Mutating an antibody Fv against an acyl-CoA thioesterase

The target was an acyl-CoA thioesterase from Alteromonadaceae: MKRVALNYNIPFFDVDSYRVVWHGNYPKYLEMSRCALLNDIGCPYGVMEEHGFFFPIVDLQVKYVKPLVFEQKIIIESYLVEWKNRLKINYVIRDQQSGDICTKAKSTQFAVAMAERITQYEMPAFVVDAVNAWMKKDD

The starting Fv, numbered sequentially along each chain, was: VH: EVQLQQSGAELVRPGALVKLSCKASGFTSDDYTIHWVKQRPEQGLEWIGWITPASGVAIYDPRFRGKASITADTSSNTAYLQLSSLTSEDAAVYYCATVDYEESYTFAYWGQGTTLTVSA VL: DIQMTQSPSSLFASLGGKVTITCKASQDINNEVAWFQHKPGKGPRLLIHYASTLQPGIPSRFSGSGSGRDYSFSISNLEPEDIATYYCLQYYKGYTFGGGTKLEIK

Structure prediction before any mutation:
Amino acid sequence: MKRVALNYNIPFFDVDSYRVVWHGNYPKYLEMSRCALLNDIGCPYGVMEEHGFFFPIVDLQVKYVKPLVFEQKIIIESYLVEWKNRLKINYVIRDQQSGDICTKAKSTQFAVAMAERITQYEMPAFVVDAVNAWMKKDD
Amino acid sequence: EVQLQQSGAELVRPGALVKLSCKASGFTSDDYTIHWVKQRPEQGLEWIGWITPASGVAIYDPRFRGKASITADTSSNTAYLQLSSLTSEDAAVYYCATVDYEESYTFAYWGQGTTLTVSA
Amino acid sequence: DIQMTQSPSSLFASLGGKVTITCKASQDINNEVAWFQHKPGKGPRLLIHYASTLQPGIPSRFSGSGSGRDYSFSISNLEPEDIATYYCLQYYKGYTFGGGTKLEIK
């Protein structure tokens, strides 16, 4: 699957007194990578709003394999696994030096029409079209 | 099962450039990494760097910056090690390897190696 | 960088005997050490991970032990197929191989 990767250096305010990342910061890392992925596809949240939709997260799963620590350089990868009915994204956080997996995660989003607040059965066509174009761009 | 198949032996001239390949198969996900390792008989094993083929992100040991370039072709599941400005010090066997992220968290799978000879 | 000092650099041993190889890390590596067998013309073979855990299919005459900075690898009941070079690897932070130990059997 085609992936987006972000570099991030773990700052002091992300860690507890043992210099380990507090669990509550992980959704922030995932969101940063998700925003980069959607931007690369051509469907950042602003574009989704312009089309009259918002995409709430309805499921988020995080598996902690190795702790992240203060000053660790990490790579936050994200990739699409579904965009027909739901927007499903998988994430991998790696140690930059070794490439070793530290975290695996998954998120699921619905498309919701903003005016009526009606959940869509299928992803809007503009999302599907953008993903298809994006996948062909790097072949 | 996971298998890594490397390209055949290379004989090259000093100052030239060579590109070695490592074809991966048997992975259950795209999360794998390919690492490159240099082996000289008197020097042991030296880690060169790694790539995630799915993202194309590559990282190098500082000793190999400017010498090595690691790339990948996701469509063929093949990673490449390119070595430039070859000297006799680059003559070695080069291995690709991958980490088992489920059990050992270390280099559980290796290619067969590619012998690089640099002749004057 | 974590340094791995492997000793001895070479060994001679008799069939049926026992050998021990050591690796010392420059800092505590929390048992994240692996041991590999390397024969000419083949890729290295992972024997032991996490200091003492045997890989599937590896004979029990191979063993590993240690903690902190000090780790050992042993082969008992030596067989002709054990002629190889053996390496330790730390994988706690980055990757560092030991210098290797060439085992020959007389």

All structures and binding changes described here were predicted by a computational model, not observed in experiments.

Mutant 1 had valine in place of heavy Tyr101, a CDR-H3 residue that hydrogen-bonded to the backbone of target Gly99 and lay against target Asp100 and Ile101. The predicted effect was strongly negative, so the starting design remained the incumbent, the best so far. No reliable bound structure emerged, but valine probably could replace neither the ring's broad surface nor its hydroxyl.

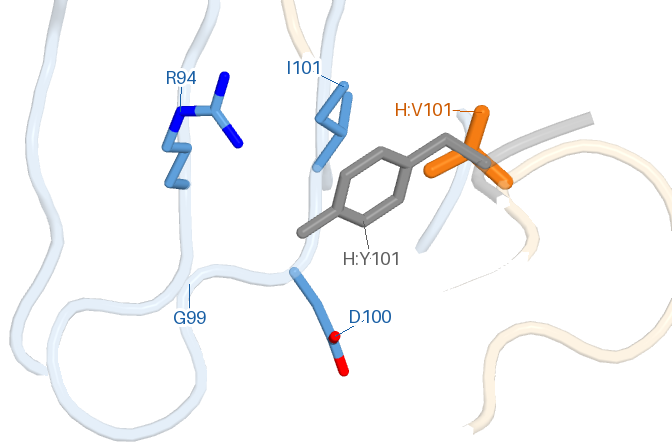
Valine (orange) in place of heavy Tyr101 (gray), with target Arg94, Gly99, Asp100 and Ile101 in blue. In every panel, a dashed line is a polar contact in that particular model; a bond that most other predictions lack is treated as absent in the text.

Mutant 2 put proline in place of heavy Tyr32, which only grazed target Arg94 from CDR-H1. This had a large negative predicted effect, and the binding geometry was uncertain. With so little direct contact to lose, the likelier cause was that proline distorted the loop or removed support the ring had given it.

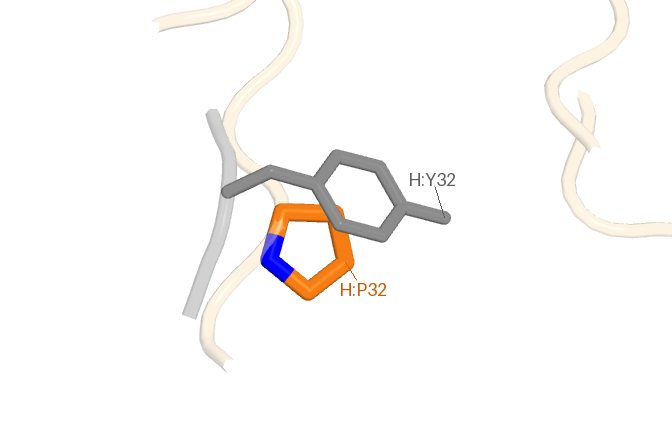
Proline in place of heavy Tyr32, with no target residue near enough to show.

Mutant 3 carried leucine in place of light Gly94, a CDR-L3 residue in faint contact with target Gln97 and Ser98. Its predicted effect was negative. Leucine settled against both residues, heavy Ile59 reached target Gln97, and light Tyr95 gained a hydrogen bond to the backbone of target Ser98. These gains did not explain the result; perhaps the loop relied on glycine's flexibility.

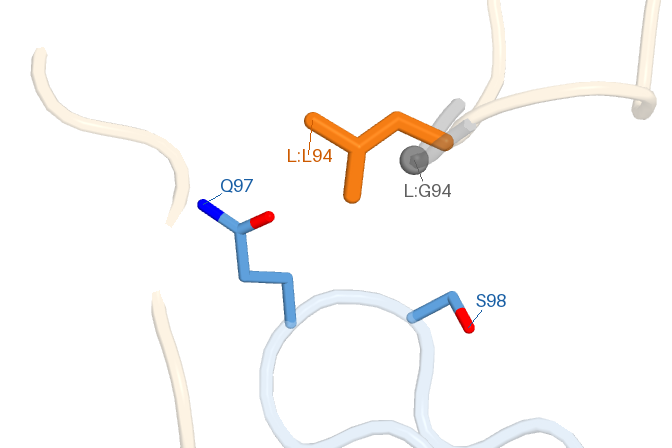
Leucine in place of light Gly94, beside target Gln97 and Ser98.

Mutant 4 placed threonine where heavy Tyr101 met the target loop from Gly99 to Ile101. The predicted effect was sharply negative, and the complex could not be modelled with confidence. Threonine has a hydroxyl too, but presumably held it on too short a side chain to stand in for tyrosine.

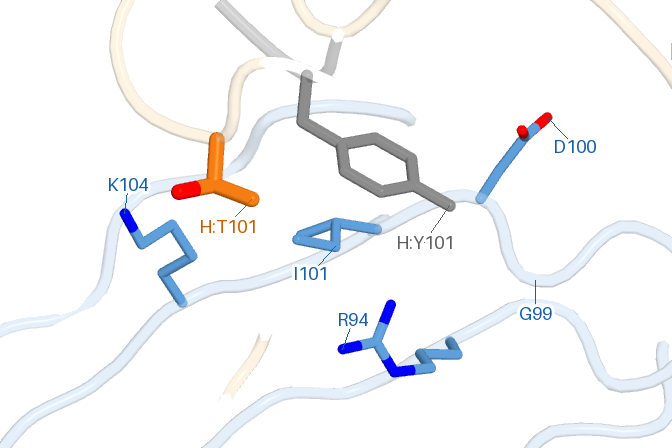
Threonine in place of heavy Tyr101, with target Arg94, Gly99, Asp100, Ile101 and Lys104.

Mutant 5 combined tyrosine in place of heavy Thr52, tryptophan in place of heavy Ala54 and histidine in place of light Tyr95. The two CDR-H2 residues had rested on target Arg94 and Arg3, respectively, while light Tyr95 touched target Ser98 and hydrogen-bonded to target Asp100. Together the mutations had a strongly negative predicted effect and left no trustworthy structure. The large rings may have crowded CDR-H2, though no single mutation could be blamed.

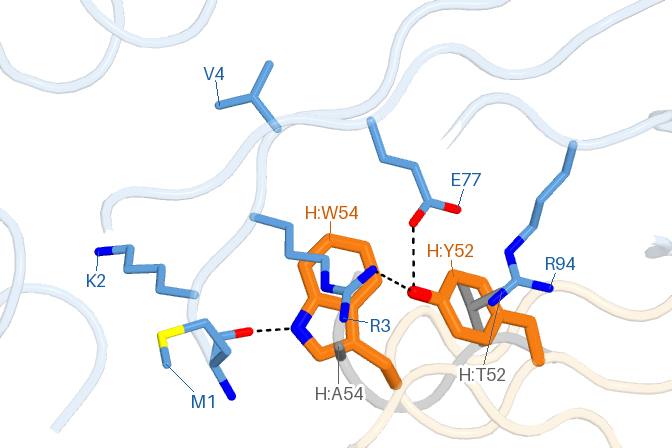
Tyrosine in place of heavy Thr52 and tryptophan in place of heavy Ala54, near target Met1 to Val4, Glu77 and Arg94.

Mutant 6 had tryptophan in place of heavy Tyr101, the partner of target Gly99, Asp100 and Ile101. The predicted effect was negative by a wide margin, with no dependable placement on the target. Since a larger aromatic fared as poorly as the smaller side chains, the site probably depended on tyrosine's particular shape and hydroxyl position.

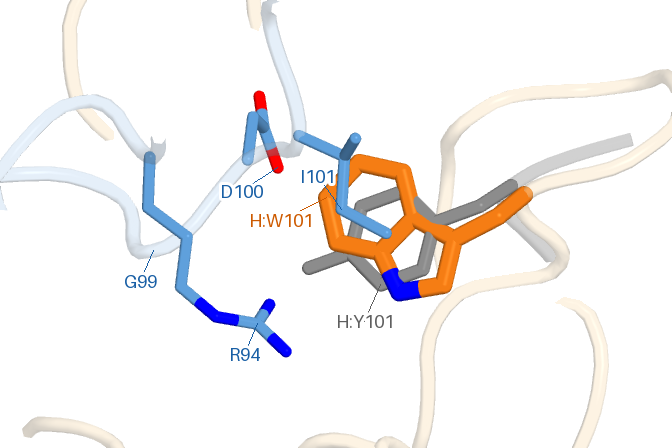
Tryptophan in place of heavy Tyr101, laid onto the incumbent's pose, with target Arg94, Gly99, Asp100 and Ile101.

Mutant 7 changed the heavy chain with serine in place of Thr33, leucine in place of Thr52 and glycine in place of Ala54. Heavy Thr33 had brushed target Arg94 and Gly99, while heavy Thr52 leaned on target Arg94 and heavy Ala54 on target Arg3. The predicted effect was positive, and this mutant became the incumbent. Leucine spanned target Ile75, Glu77 and Arg94, glycine formed a main-chain hydrogen bond with the backbone of target Arg3, and the new serine made no lasting contact. Heavy Ser55 gained a hydrogen bond to target Glu77, while losses included the salt bridge from light Glu32 to target Lys66. CDR-H2 plausibly fitted more closely against the target's strands, but the credit belonged to the set.

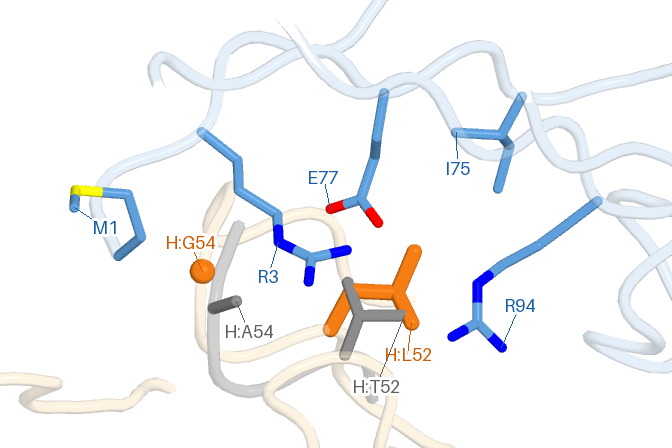
Leucine in place of heavy Thr52 and glycine in place of heavy Ala54, with target Met1, Arg3, Ile75, Glu77 and Arg94.

Mutant 8 introduced arginine in place of light Tyr95, which now hydrogen-bonded to the backbone of target Ser98. The predicted effect was roughly neutral, and the incumbent stayed. Arginine kept that bond and added a salt bridge to target Asp100, but heavy Asp30 lost its hydrogen bond to the backbone of target Met1. Gain and loss may have cancelled.

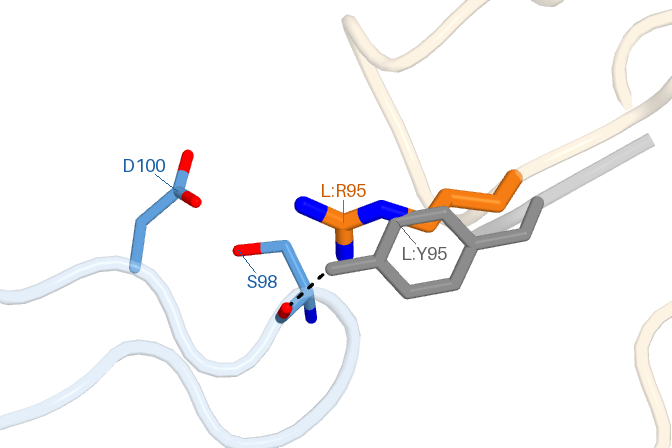
Arginine in place of light Tyr95, beside target Ser98 and Asp100.

Mutant 9 had alanine in place of heavy Gly54, lysine in place of heavy Val99 and glutamate in place of heavy Tyr101. The glycine had bonded to the backbone of target Arg3, the valine had no stable partner, and the tyrosine covered target Gly99 to Ile101. A strongly negative predicted effect followed, without a credible bound arrangement. Trading the tyrosine for a negative charge near target Asp100 was a likely cause, although it was not tested alone.

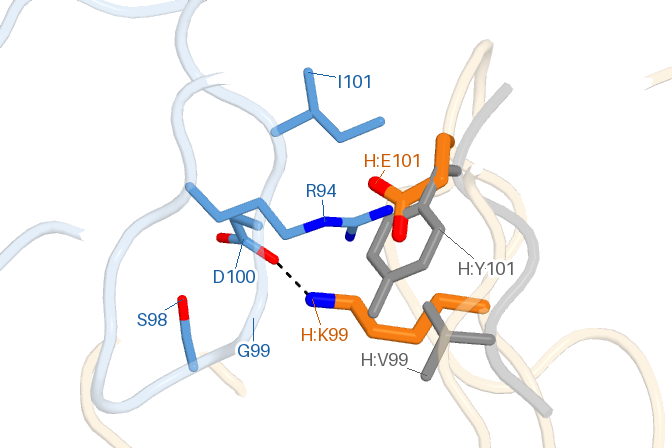
Glutamate in place of heavy Tyr101 and lysine in place of heavy Val99, with target Arg94 and Ser98 to Ile101.

Mutant 10 put lysine in place of heavy Asp31, a CDR-H1 residue that formed salt bridges with target Arg3 and Lys104 and hydrogen-bonded through its backbone to target Arg94. The predicted effect was heavily negative. The new contacts could not be established, but a positive charge in this basic patch would be expected to turn attraction into repulsion.

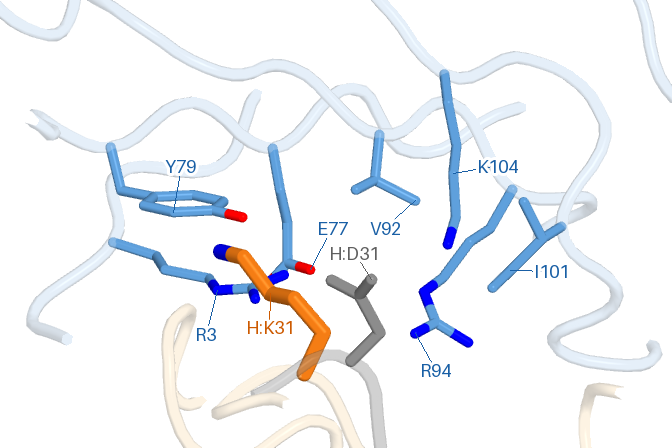
Lysine in place of heavy Asp31, laid onto the incumbent's pose, among target residues including Arg3, Glu77, Arg94 and Lys104.

Mutant 11 carried serine in place of light Lys93, which skimmed target Gln97 from CDR-L3. Its predicted effect was strongly negative, and no convincing complex resulted. So marginal a contact did not account for a loss of this size.

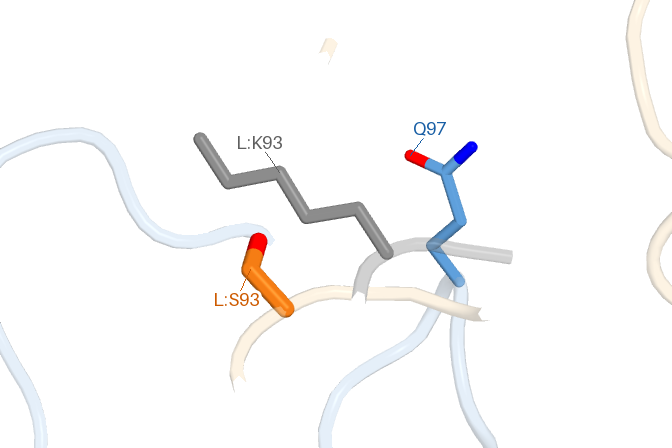
Serine in place of light Lys93, near target Gln97.

Mutant 12 had asparagine in place of heavy Ile59, a CDR-H2 residue resting on target Gln96. Here the predicted effect was negative. Asparagine hydrogen-bonded to the backbone of target Gln96 and touched target Gln97, and heavy Glu102 gained a salt bridge to target Lys104. However, heavy Leu52 left target Ile75 and heavy Ser55 let go of target Glu77, suggesting that the hold on these strands was worth more than the new polar contacts.

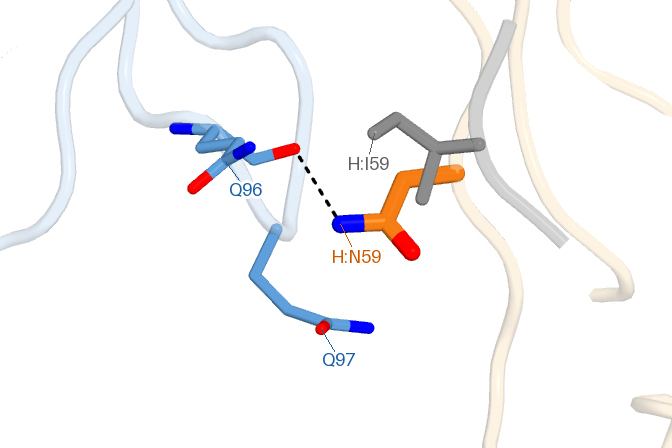
Asparagine in place of heavy Ile59, with target Gln96 and Gln97.

Mutant 13 introduced proline in place of heavy Thr106, a CDR-H3 residue without persistent target contact. With a positive predicted effect, it became the incumbent. Proline did not engage the target either, but the contacts of CDR-H1 shifted. Heavy Asp31 exchanged its salt bridge to target Lys104 for one to target Arg94, touched target Ile101 and came near the like charge of target Glu77. Heavy Asp30 and Asp31 also lost backbone hydrogen bonds. These mixed changes offered no clear explanation; proline may have stiffened CDR-H3 in a useful shape.

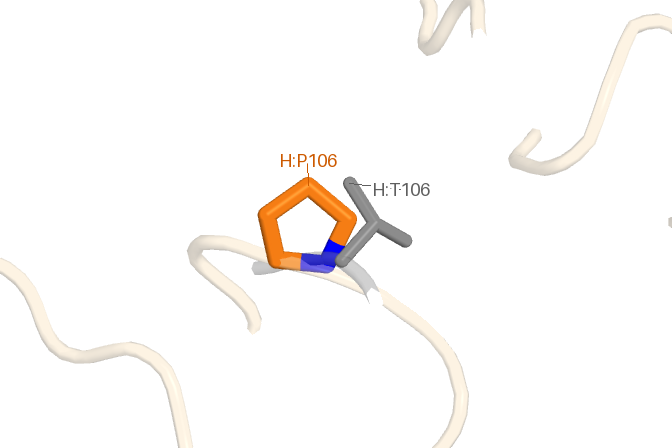
Proline in place of heavy Thr106, with no target residue near enough to show.

Mutant 14 put arginine in place of heavy Val99, another CDR-H3 residue with no regular partner on the target. The predicted effect was strongly positive, and the mutation passed into the incumbent. Arginine formed a salt bridge with target Asp100, and nothing was lost elsewhere. Its length and charge probably let it reach the carboxylate without disturbing the interface. The lysine at this position in mutant 9 was no fair comparison, because other mutations came with it.

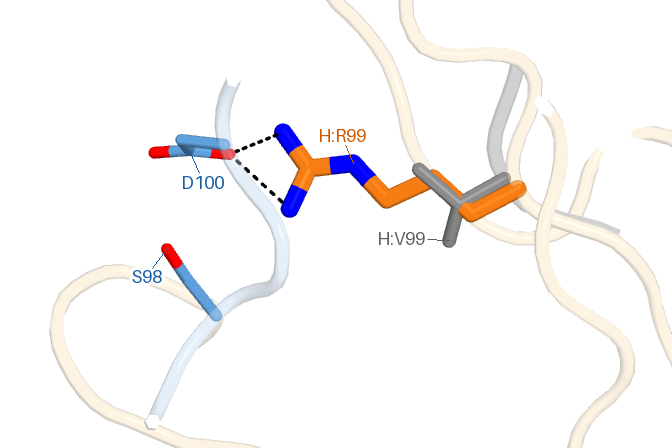
Arginine in place of heavy Val99, with target Ser98 and Asp100.

Mutant 15 combined alanine in place of heavy Gly54, threonine in place of heavy Pro106 and phenylalanine in place of light Tyr95. The glycine had bonded to the backbone of target Arg3, the proline had no steady partner, and the tyrosine lay on target Ser98 and hydrogen-bonded to its backbone. The combined predicted effect was negative, leaving the incumbent unchanged. Alanine kept the backbone bond and added packing on target Arg3, and threonine stayed unengaged. Phenylalanine still touched target Ser98 but lost the hydrogen bond. Heavy Asp31 and Arg99 gained polar contacts, while heavy Thr74 lost a hydrogen bond to target Asp139. Removing the proline or the hydroxyl may have mattered, but the causes could not be separated.

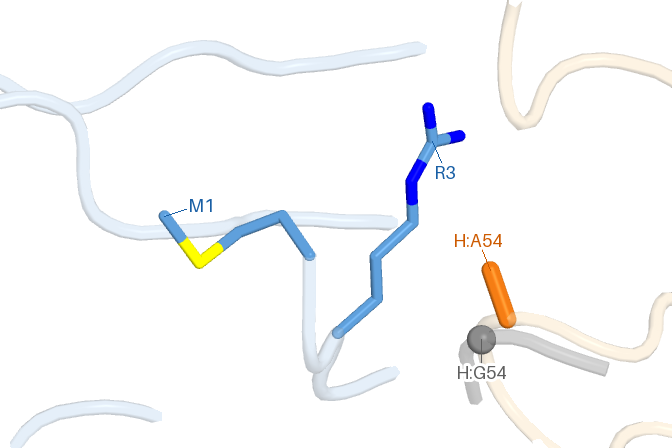
Alanine in place of heavy Gly54, beside target Met1 and Arg3.

The best design overall was mutant 14, which carried heavy Ser33, Leu52, Gly54, Arg99 and Pro106. Its interface was modelled with confidence, and the predicted effect relative to the start was strongly positive. Its sequence was: VH: EVQLQQSGAELVRPGALVKLSCKASGFTSDDYSIHWVKQRPEQGLEWIGWILPGSGVAIYDPRFRGKASITADTSSNTAYLQLSSLTSEDAAVYYCATRDYEESYPFAYWGQGTTLTVSA VL: DIQMTQSPSSLFASLGGKVTITCKASQDINNEVAWFQHKPGKGPRLLIHYASTLQPGIPSRFSGSGSGRDYSFSISNLEPEDIATYYCLQYYKGYTFGGGTKLEIK

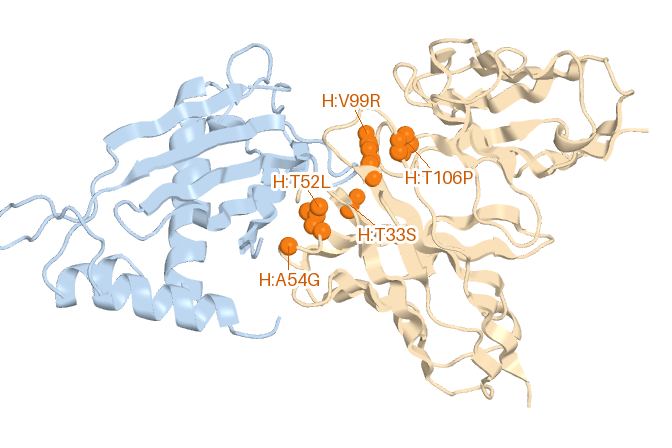
The final complex, with the target pale blue, the Fv pale orange and side chains that differ from the start as orange spheres.

The predictions favored a binder that held the target's Ser98 to Ile101 loop with tyrosine at heavy 101 and paired target Asp100 with arginine at heavy 99. At light 95, tyrosine and arginine served about equally, each donating a hydrogen bond to the backbone of target Ser98. The basic patch around target Arg3 and Arg94 suited an acidic residue at heavy 31.

In CDR-H2, the favored arrangement had aliphatic side chains at heavy 52 and 59, against target Ile75, Arg94 and Gln96. It also had glycine at heavy 54, beside the backbone of target Arg3, and serine at heavy 55, bonded to target Glu77. Some residues were preferred despite little or no contact: heavy Pro106 and Tyr32, and light Lys93 and Gly94.

The predictions argued against replacing heavy Tyr101, reversing the charge at heavy 31, putting proline at heavy 32 and, less certainly, fitting bulky rings at heavy 52 and 54. Extra contacts alone did not ensure better predicted binding; the largest gain came from adding a salt bridge while keeping the existing contacts.